# Nanobody design against 7,8-dihydroneopterin aldolase

The target is 7,8-dihydroneopterin aldolase from Chloroflexota: MNKYDQIFIEDLKCYAKIGIFDWERETKQPLIINITLDIKKFDYISDDINDTVNYKSLSHKINELIEDSEYQLIETLGVEIAKLCLKEKKVINASIKIDKPGALKLSKNVGVIISRSKNEN

The starting nanobody, numbered sequentially along the chain: QVQLVESGGGLVQAGGSLRLSCAASRRTSSIKGMAWFRQAPGKEREFVAKIHLKLGLTTYGDSVKGRFTISRDKGKNTVYLQMDSLKPEDTAVYYCAAAKSIGGVYILSAYVYWGQGTQVTVSS

Here is the predicted structure of the unmutated complex.
């Protein structure tokens, strides 16, 4: 049923300066990031890393993006992470879920899911 | 202290192209991103484009998307703005800016270094 094979990165824990208030811009907050990448089906006969996505390298780049940034909105961060994923040659679609645990007193969790495709404008 | 120097401005006919350059006076790893802004007479300063220097991620203002391209020299604090399909509305002073932290396009306090600007004039 799925048109693509998928690579995923589950529960990537990051600490980010994110939000509009001064205290949010002075201290890092925990975020949990889940990433699903749609890639073209392939036979992997050569058993070669160049035929797939190097998810270690990608995870490192995501952490660098977060370290270098102070976005107001987790939606913005999600869009930027999706852009980063779509720079990978093999990636067709990227789904980025960002959880901001503990941000709402009466809720276990709040977050966003950002989906982007290489074929979208 | 870092100084930004823009170059490449000038007079061009509508439909033409220009390429702006911005170089930092010295390298520093504390600069994470660079951007172009512009200001036409009597108008507020407007975001044009920004780039994450290490990762190459780009963002464009709506009025220039599809016509302008920001790029950088990898490993250097130099950025370029390729401006194609220029319109008279693009006439402005173009400013280069550098940030120690990358955020939304209108978080201007993150841009701690600014160039003096270069004039771009697009005639009809």
């Amino acid at each position: 049923m799925n048109k693509y094979d998928q690579i995923f990165i589950e529960d990537l824990k990051c600490y980010a300066k994110i939000g509009i208030f001064d205290w949010e811009r002075e201290t890092k907050q925990p975020l949990i990031i889940n990433i699903t990448l749609d890639i073209k089906k392939f036979d992997y006969i050569s058993d070669d890393i160049n035929d797939t996505v190097n998810y270690k390298s990608l995870s490192h780049k995501i952490n660098e993006l977060i370290e270098d940034s102070e976005y107001q909105l987790i939606e913005t961060l999600g869009v930027e992470i999706a852009k980063l994923c779509l720079k990978e040659k093999k990636v067709i679609n990227a789904s980025i879920k960002i959880d901001k645990p503990g941000a709402l007193k009466l809720s276990k969790n709040v977050g966003v899911i950002i989906s982007r495709s290489k074929n979208e404008n | 202290q870092v100084q930004l120097v823009e170059s490449g401005g000038g007079l061009v006919q509508a439909g033409g192209s220009l390429r702006l350059s911005c170089a930092a006076s010295r390298r520093t790893s504390s600069i994470k991103g660079m951007a172009w802004f512009r200001q036409a007479p009597g108008k507020e300063r407007e975001f044009v484009a920004k780039i994450h220097l290490k990762l190459g991620l780009t963002t464009y203002g709506d009025s220039v998307k599809g016509r302008f391209t920001i790029s950088r020299d990898k490993g250097k604090n130099t950025v370029y703005l390729q401006m194609d399909s220029l319109k008279p509305e693009d006439t402005a002073v173009y400013y280069c800016a550098a940030a120690k932290s990358i955020g939304g396009v209108y978080i201007l306090s993150a841009y701690v270094y600014w160039g003096q600007g270069t004039q771009v004039t697009v005639s009809s």

All structures and binding effects here were predicted from computer models, not measured.

## Trial 1: Leu55→Val, Gly56→Gln, Ile107→Ser

In the binder's CDR2, Leu55 rested against target Lys61 and Leu65, while Gly56 grazed target Lys87. Ile107, in CDR3, lay against target Gln72. The variant came out about level in the prediction, so the starting design remained the running best.

Val55 contacted target Lys61 and Leu84, and both new CDR2 residues made backbone hydrogen bonds to target Lys87. Ser107 found no lasting partner. Gains and losses may have cancelled.

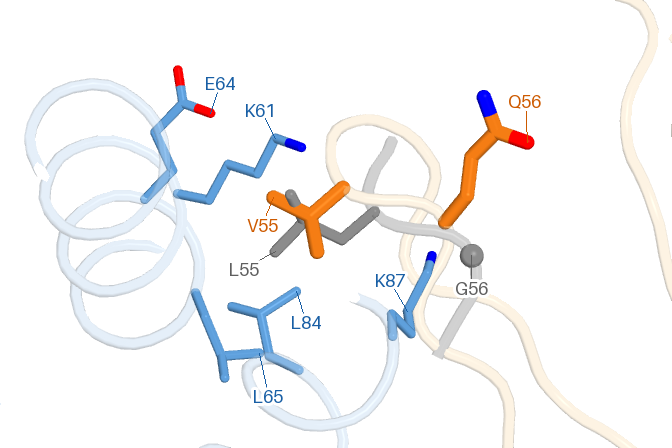
Leu55→Val and Gly56→Gln near target Lys61, Leu65, Leu84 and Lys87, with old side chains gray, new ones orange and target residues blue. The close-ups each come from a single predicted structure, whose polar contacts are dashed; the description keeps to bonds found in a majority of the models.

## Trial 2: Gly56→Ser, Leu57→Thr

Gly56 only brushed the target, but its neighbor Leu57 nestled against target Leu65, Lys83 and Leu84. Replacing both was expected to reduce affinity sharply, and the mutations were dropped.

No reliable binding arrangement emerged. Threonine may have been too polar for this greasy patch, or the loop may have needed glycine's flexibility.

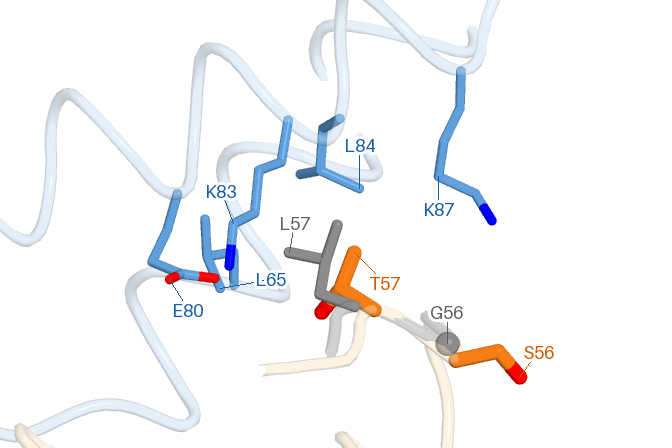
Leu57→Thr and Gly56→Ser beside target Leu65, Lys83, Leu84 and Lys87.

## Trial 3: Leu57→Val, Ile102→Leu

Leu57 sat on that same helical patch, while Ile102 in CDR3 paired its backbone with those of target Asp68 and Glu70. This variant came out ahead in the prediction and became the running best.

Val57 gave up target Leu65 but kept Lys83 and Leu84, and Leu102 preserved the backbone pairing. Elsewhere, binder Leu55 reached target Leu84, Lys50 hydrogen-bonded to target Tyr71, and Ser101 to the backbone of target Asp68. Reshaping these hydrophobic side chains may have let both loops settle better, though neither mutation was tested alone.

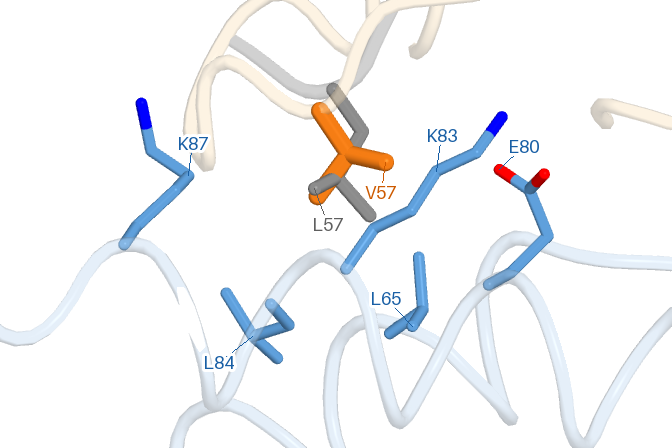
Leu57→Val among target Leu65, Glu80, Lys83 and Leu84.

## Trial 4: Val57→Asp, Ser101→Arg

Val57 leaned on target Lys83 and Leu84. Ser101 touched target Glu70 and bonded to the backbone of target Asp68. The charged replacements fell far behind in the prediction and were discarded.

The model could not place this variant convincingly. Opposite charges lay near both sites, but burying aspartate against a leucine is costly, and arginine may have fitted poorly.

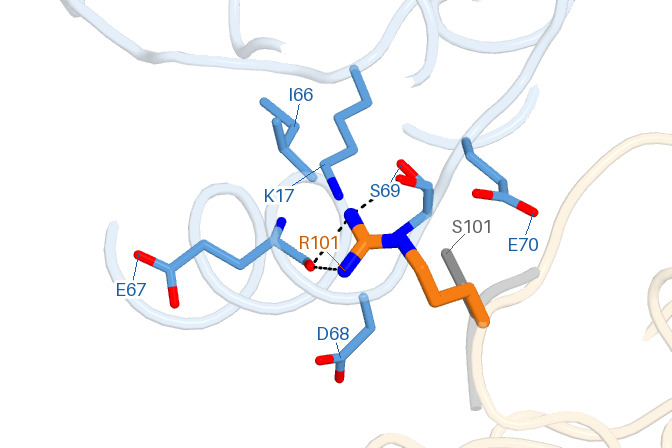
Ser101→Arg near target Lys17, Asp68 and Glu70.

## Trial 5: Lys54→Tyr, Leu55→Trp

Lys54, in CDR2, formed a salt bridge with target Glu64, and Leu55 fitted among target Lys61, Glu64, Leu65 and Leu84. A large loss of affinity was expected from the aromatic pair, which was not kept.

The binding geometry was uncertain. Tyrosine could not supply the positive charge, and tryptophan may have crowded the helices.

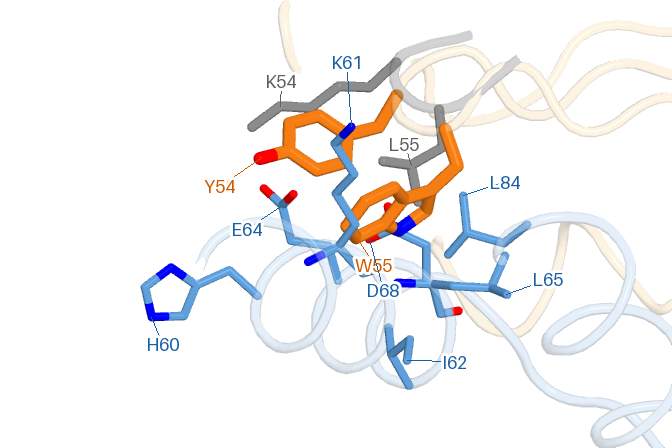
Leu55→Trp and Lys54→Tyr laid onto the earlier design's pose, near target Lys61, Glu64, Leu65 and Leu84.

## Trial 6: His52→Ser, Thr59→Lys

Both positions made CDR2 hydrogen bonds, His52 to target Asp68 and Thr59 to target Lys83. The variant came out far behind in the prediction, leaving the running best unchanged.

No trustworthy complex was obtained. Serine was plausibly too short to stand in for histidine, and Lys59 would have brought a positive charge toward the target's lysine.

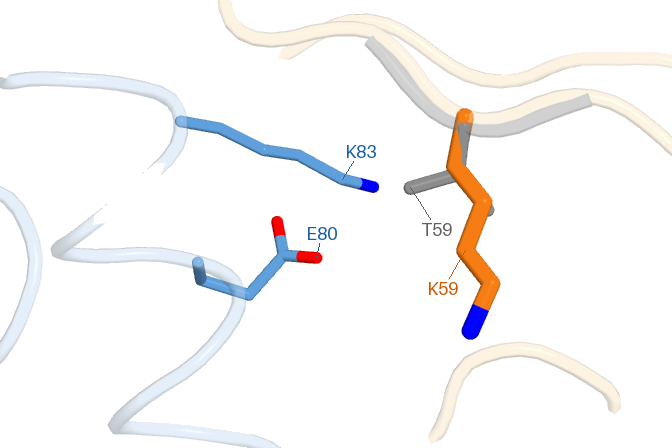
Thr59→Lys laid onto the earlier design's pose, beside target Glu80 and Lys83.

## Trial 7: Leu102→Phe, Ile107→Val

Leu102 held the backbone pairing with target Asp68 and Glu70, while Ile107 skimmed target Arg25 and Gln72. These mutations were expected to reduce affinity and were set aside.

Phe102 reached target Leu65 and kept the Asp68 bond, but traded the Glu70 bond for one to target Ser69. Val107 had no stable contact, and the hydrogen bonds from binder Lys50 and Ser101 disappeared. The loop seems to have shifted at the expense of its polar contacts.

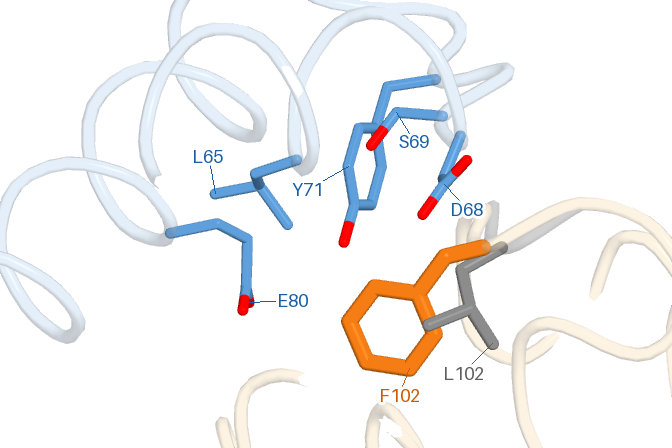
Leu102→Phe near target Leu65, Asp68, Ser69 and Tyr71.

## Trial 8: Ser101→Glu, Gly103→Ile

Ser101 contacted target Asp68 and Glu70, and nearby Gly103 lightly touched target Glu70 and Tyr71. The prediction put this pair far behind, and it went no further.

The model gave no dependable placement. Glutamate could have been repelled by the acidic target loop, while isoleucine could have strained CDR3.

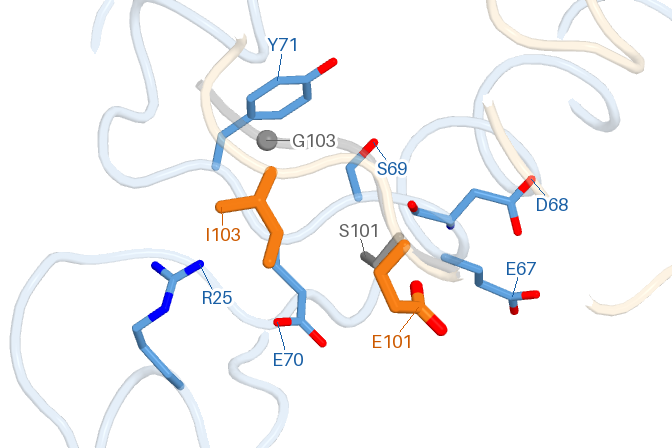
Ser101→Glu and Gly103→Ile alongside target Asp68, Glu70 and Tyr71.

## Trial 9: Lys54→Val, Leu102→Ile

Lys54 supplied the salt bridge to target Glu64, and Leu102 the backbone pairing. Changing both was expected to reduce affinity greatly, so the running best stood.

Val54 hardly reached target Glu64, whereas Ile102 kept the pairing. Binder Lys50 lost target Tyr71, and Ser101 switched its hydrogen bond to target Glu70. The missing salt bridge was a likely cost, though this variant also undid a mutation from trial 3.

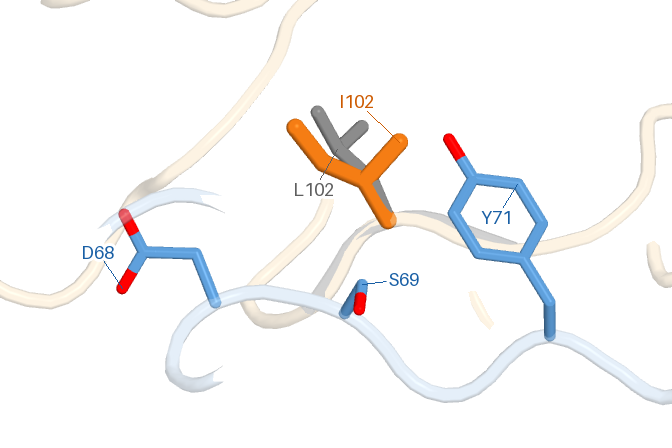
Leu102→Ile next to target Asp68, Ser69 and Tyr71.

## Trial 10: Val57→Ser, Leu102→Gly, Gly104→Val

Val57 covered target Lys83 and Leu84, Leu102 paired with the target loop, and Gly104 in CDR3 just reached target Tyr71. The combination landed far behind in the prediction and was dropped.

Its position on the target was unresolved. Serine may have weakened the hydrophobic contact, and moving a glycine within CDR3 may have changed the loop's shape.

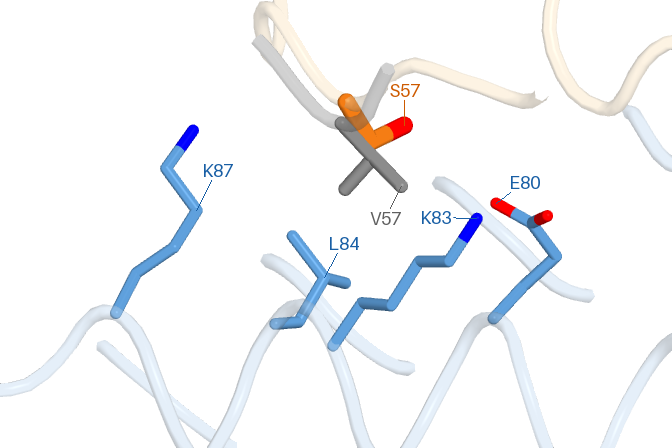
Val57→Ser facing target Glu80, Lys83, Leu84 and Lys87.

## Trial 11: Ser101→Asp, Leu102→Ile

These neighbors both hydrogen-bonded to the backbone of target Asp68, and both contacted target Glu70. Lower affinity was expected for the variant, and neither mutation was retained.

Asp101 gained a salt bridge with target Lys17 but sat close to the negative charge of target Glu70. Ile102 again kept the pairing. Repulsion may have outweighed the new bridge, consistent with the Glu101 variant, although the return to isoleucine could also have contributed.

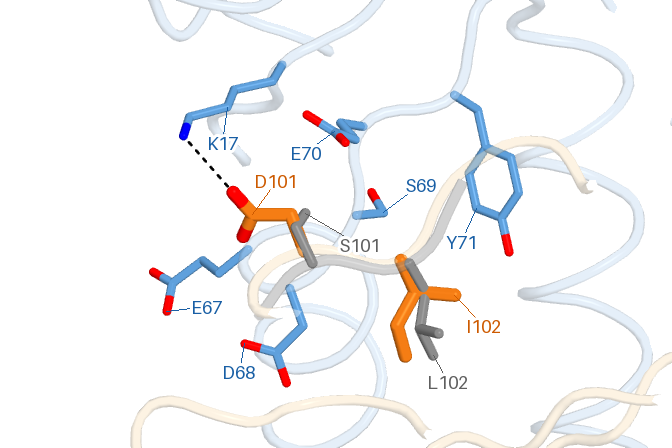
Ser101→Asp and Leu102→Ile near target Lys17, Asp68 and Glu70.

## Trial 12: Lys50→Met, Val57→Lys, Ile107→His

Lys50, in CDR2, hydrogen-bonded to target Tyr71. Val57 lay on target Lys83 and Leu84, and Ile107 brushed target Arg25 and Gln72. This set came out far behind in the prediction and was abandoned.

No credible pose was found. Methionine could not replace lysine as a hydrogen-bond donor, and Lys57 would have faced a like charge on the target.

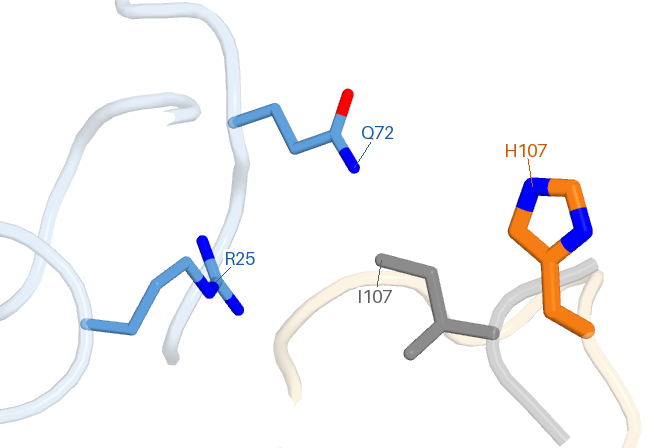
Ile107→His laid onto the earlier design's pose, near target Arg25 and Gln72.

## Trial 13: His52→Tyr, Val57→Ala, Gly104→Leu

His52 bonded to target Asp68, Val57 met target Lys83 and Leu84, and Gly104 grazed target Tyr71. Together, the replacements were expected to reduce affinity substantially, and none was adopted.

The modelled complex was too uncertain to interpret. Tyrosine may have been too large for its site and alanine too small, but Leu104 could equally have been responsible.

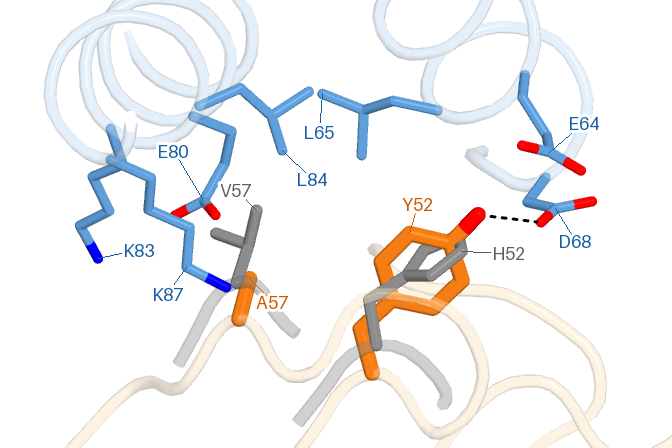
His52→Tyr and Val57→Ala near target Leu65, Asp68, Lys83 and Leu84.

## Trial 14: Leu55→Phe, Ser101→Leu, Leu102→Tyr

Leu55 sat among target Lys61, Glu64, Leu65 and Leu84, while Ser101 and Leu102 engaged target Asp68 and Glu70. Predicted affinity was essentially unchanged, and the trial 3 design stayed the running best.

Phe55 kept the same partners, and Leu101 touched target Lys17, Asp68 and Glu70. Tyr102 preserved the backbone pairing, lay against target Leu65 and Tyr71, and hydrogen-bonded to target Glu80. However, binder His52 left target Asp68 for Leu65. Larger side chains evidently could fit, but their extra contacts may only have offset the lost hydrogen bonds.

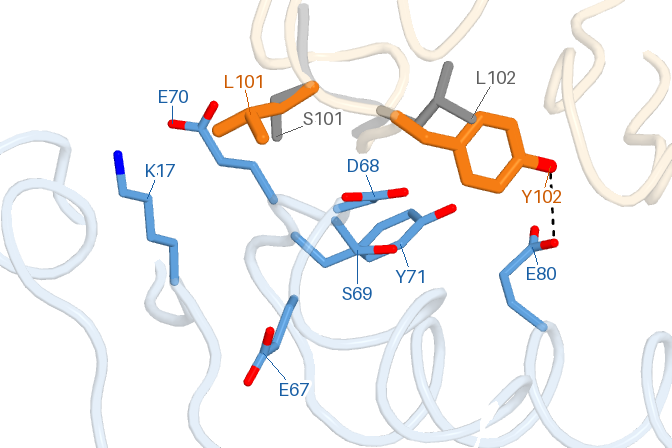
Leu102→Tyr and Ser101→Leu near target Lys17, Asp68, Glu70, Tyr71 and Glu80.

## Trial 15: Lys54→Arg, Gly104→Pro

Lys54 was salt-bridged to target Glu64, and Gly104 made only glancing contact with target Tyr71. The pair was expected to enhance affinity, and both mutations entered the running best.

Arg54 maintained the bridge, and Pro104 settled against target Gln72. Binder Tyr106 gained a hydrogen bond to target Gln72, while Ser101 moved its bond from target Asp68 to Glu70. Arginine preserved the charge that tyrosine and valine had removed, and proline may have stiffened CDR3 in a way valine and leucine could not. Either mutation could explain the gain.

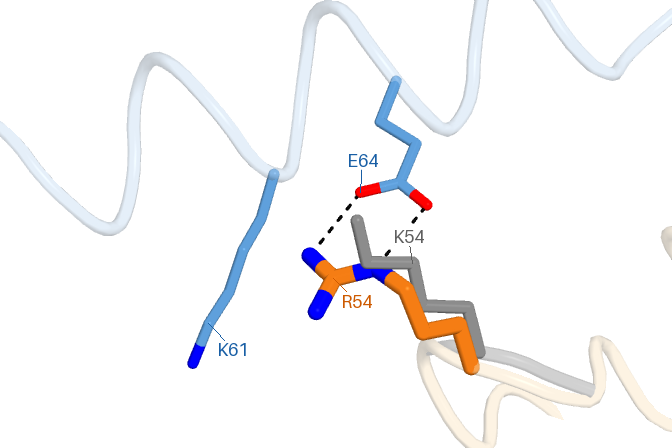
Lys54→Arg beside target Lys61 and Glu64.

## Trial 16: Met34→Val, Ile107→Met, Ala110→Arg

Neither Met34 in CDR1 nor Ala110 in CDR3 had a steady target contact, and Ile107 only skimmed target Gln72. The variant came out ahead in the prediction and became the running best.

Met107 lay against target Arg25, and Arg110 against target Glu70, though without a modelled salt bridge. Binder Leu102 gained contact with target Tyr71, while Tyr106 lost its hydrogen bond. The longer side chains probably extended the interface. Val34 stayed out of contact, leaving its role unexplained.

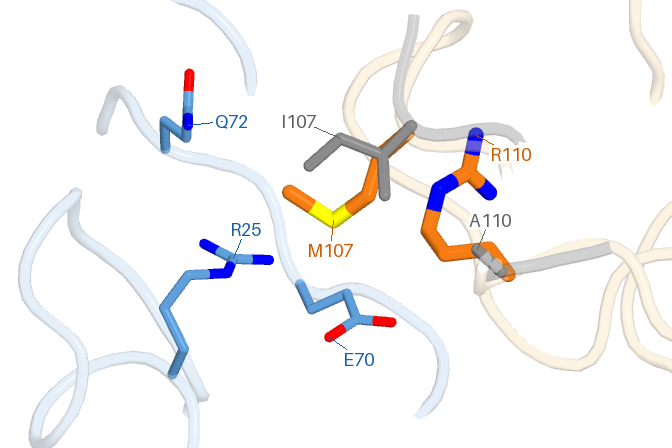
Ile107→Met and Ala110→Arg near target Arg25, Glu70 and Gln72.

## The overall best design

The trial 16 design came out far ahead of the start in the prediction, with a confidently modelled interface. It carried Met34→Val, Lys54→Arg, Leu57→Val, Ile102→Leu, Gly104→Pro, Ile107→Met and Ala110→Arg.

Its sequence: QVQLVESGGGLVQAGGSLRLSCAASRRTSSIKGVAWFRQAPGKEREFVAKIHLRLGVTTYGDSVKGRFTISRDKGKNTVYLQMDSLKPEDTAVYYCAAAKSLGPVYMLSRYVYWGQGTQVTVSS

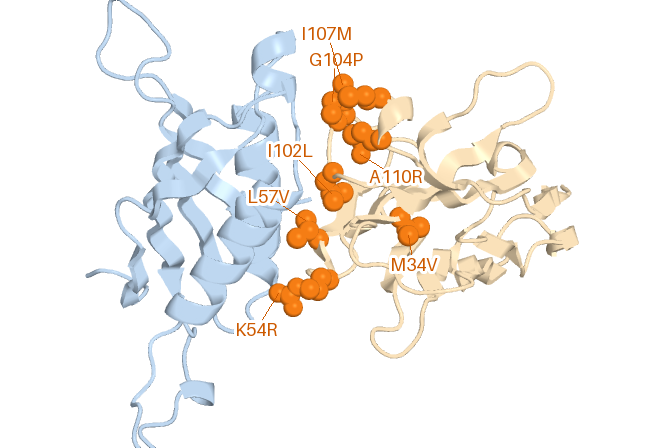
The whole final complex, with the target pale blue, the binder pale orange and side chains that differ from the start as orange spheres.

## What this target wants from a binder

Along the target's helices, the predictions favor a positive charge at binder position 54 for Glu64, and hydrophobic residues at 55 and 57 for the surface around Leu65, Lys83 and Leu84. They also favor keeping the binder's polar contacts: Lys32 and His52 with target Asp68, Lys50 with target Tyr71, the Thr58 backbone with target Lys83, and Thr59 with target Glu80 and Lys83.

In CDR3, they favor an uncharged residue at 101 and a leucine at 102 whose backbone pairs with target Asp68 and Glu70. Pro104, Met107 and Arg110 extend the contact to target Gln72, Arg25 and Glu70, respectively.

The predictions argue against polar, charged or very small residues at binder position 57, charges at 101, losing the charge at 54, and replacing His52. Every trial combined mutations, so these preferences are inferred from patterns across variants.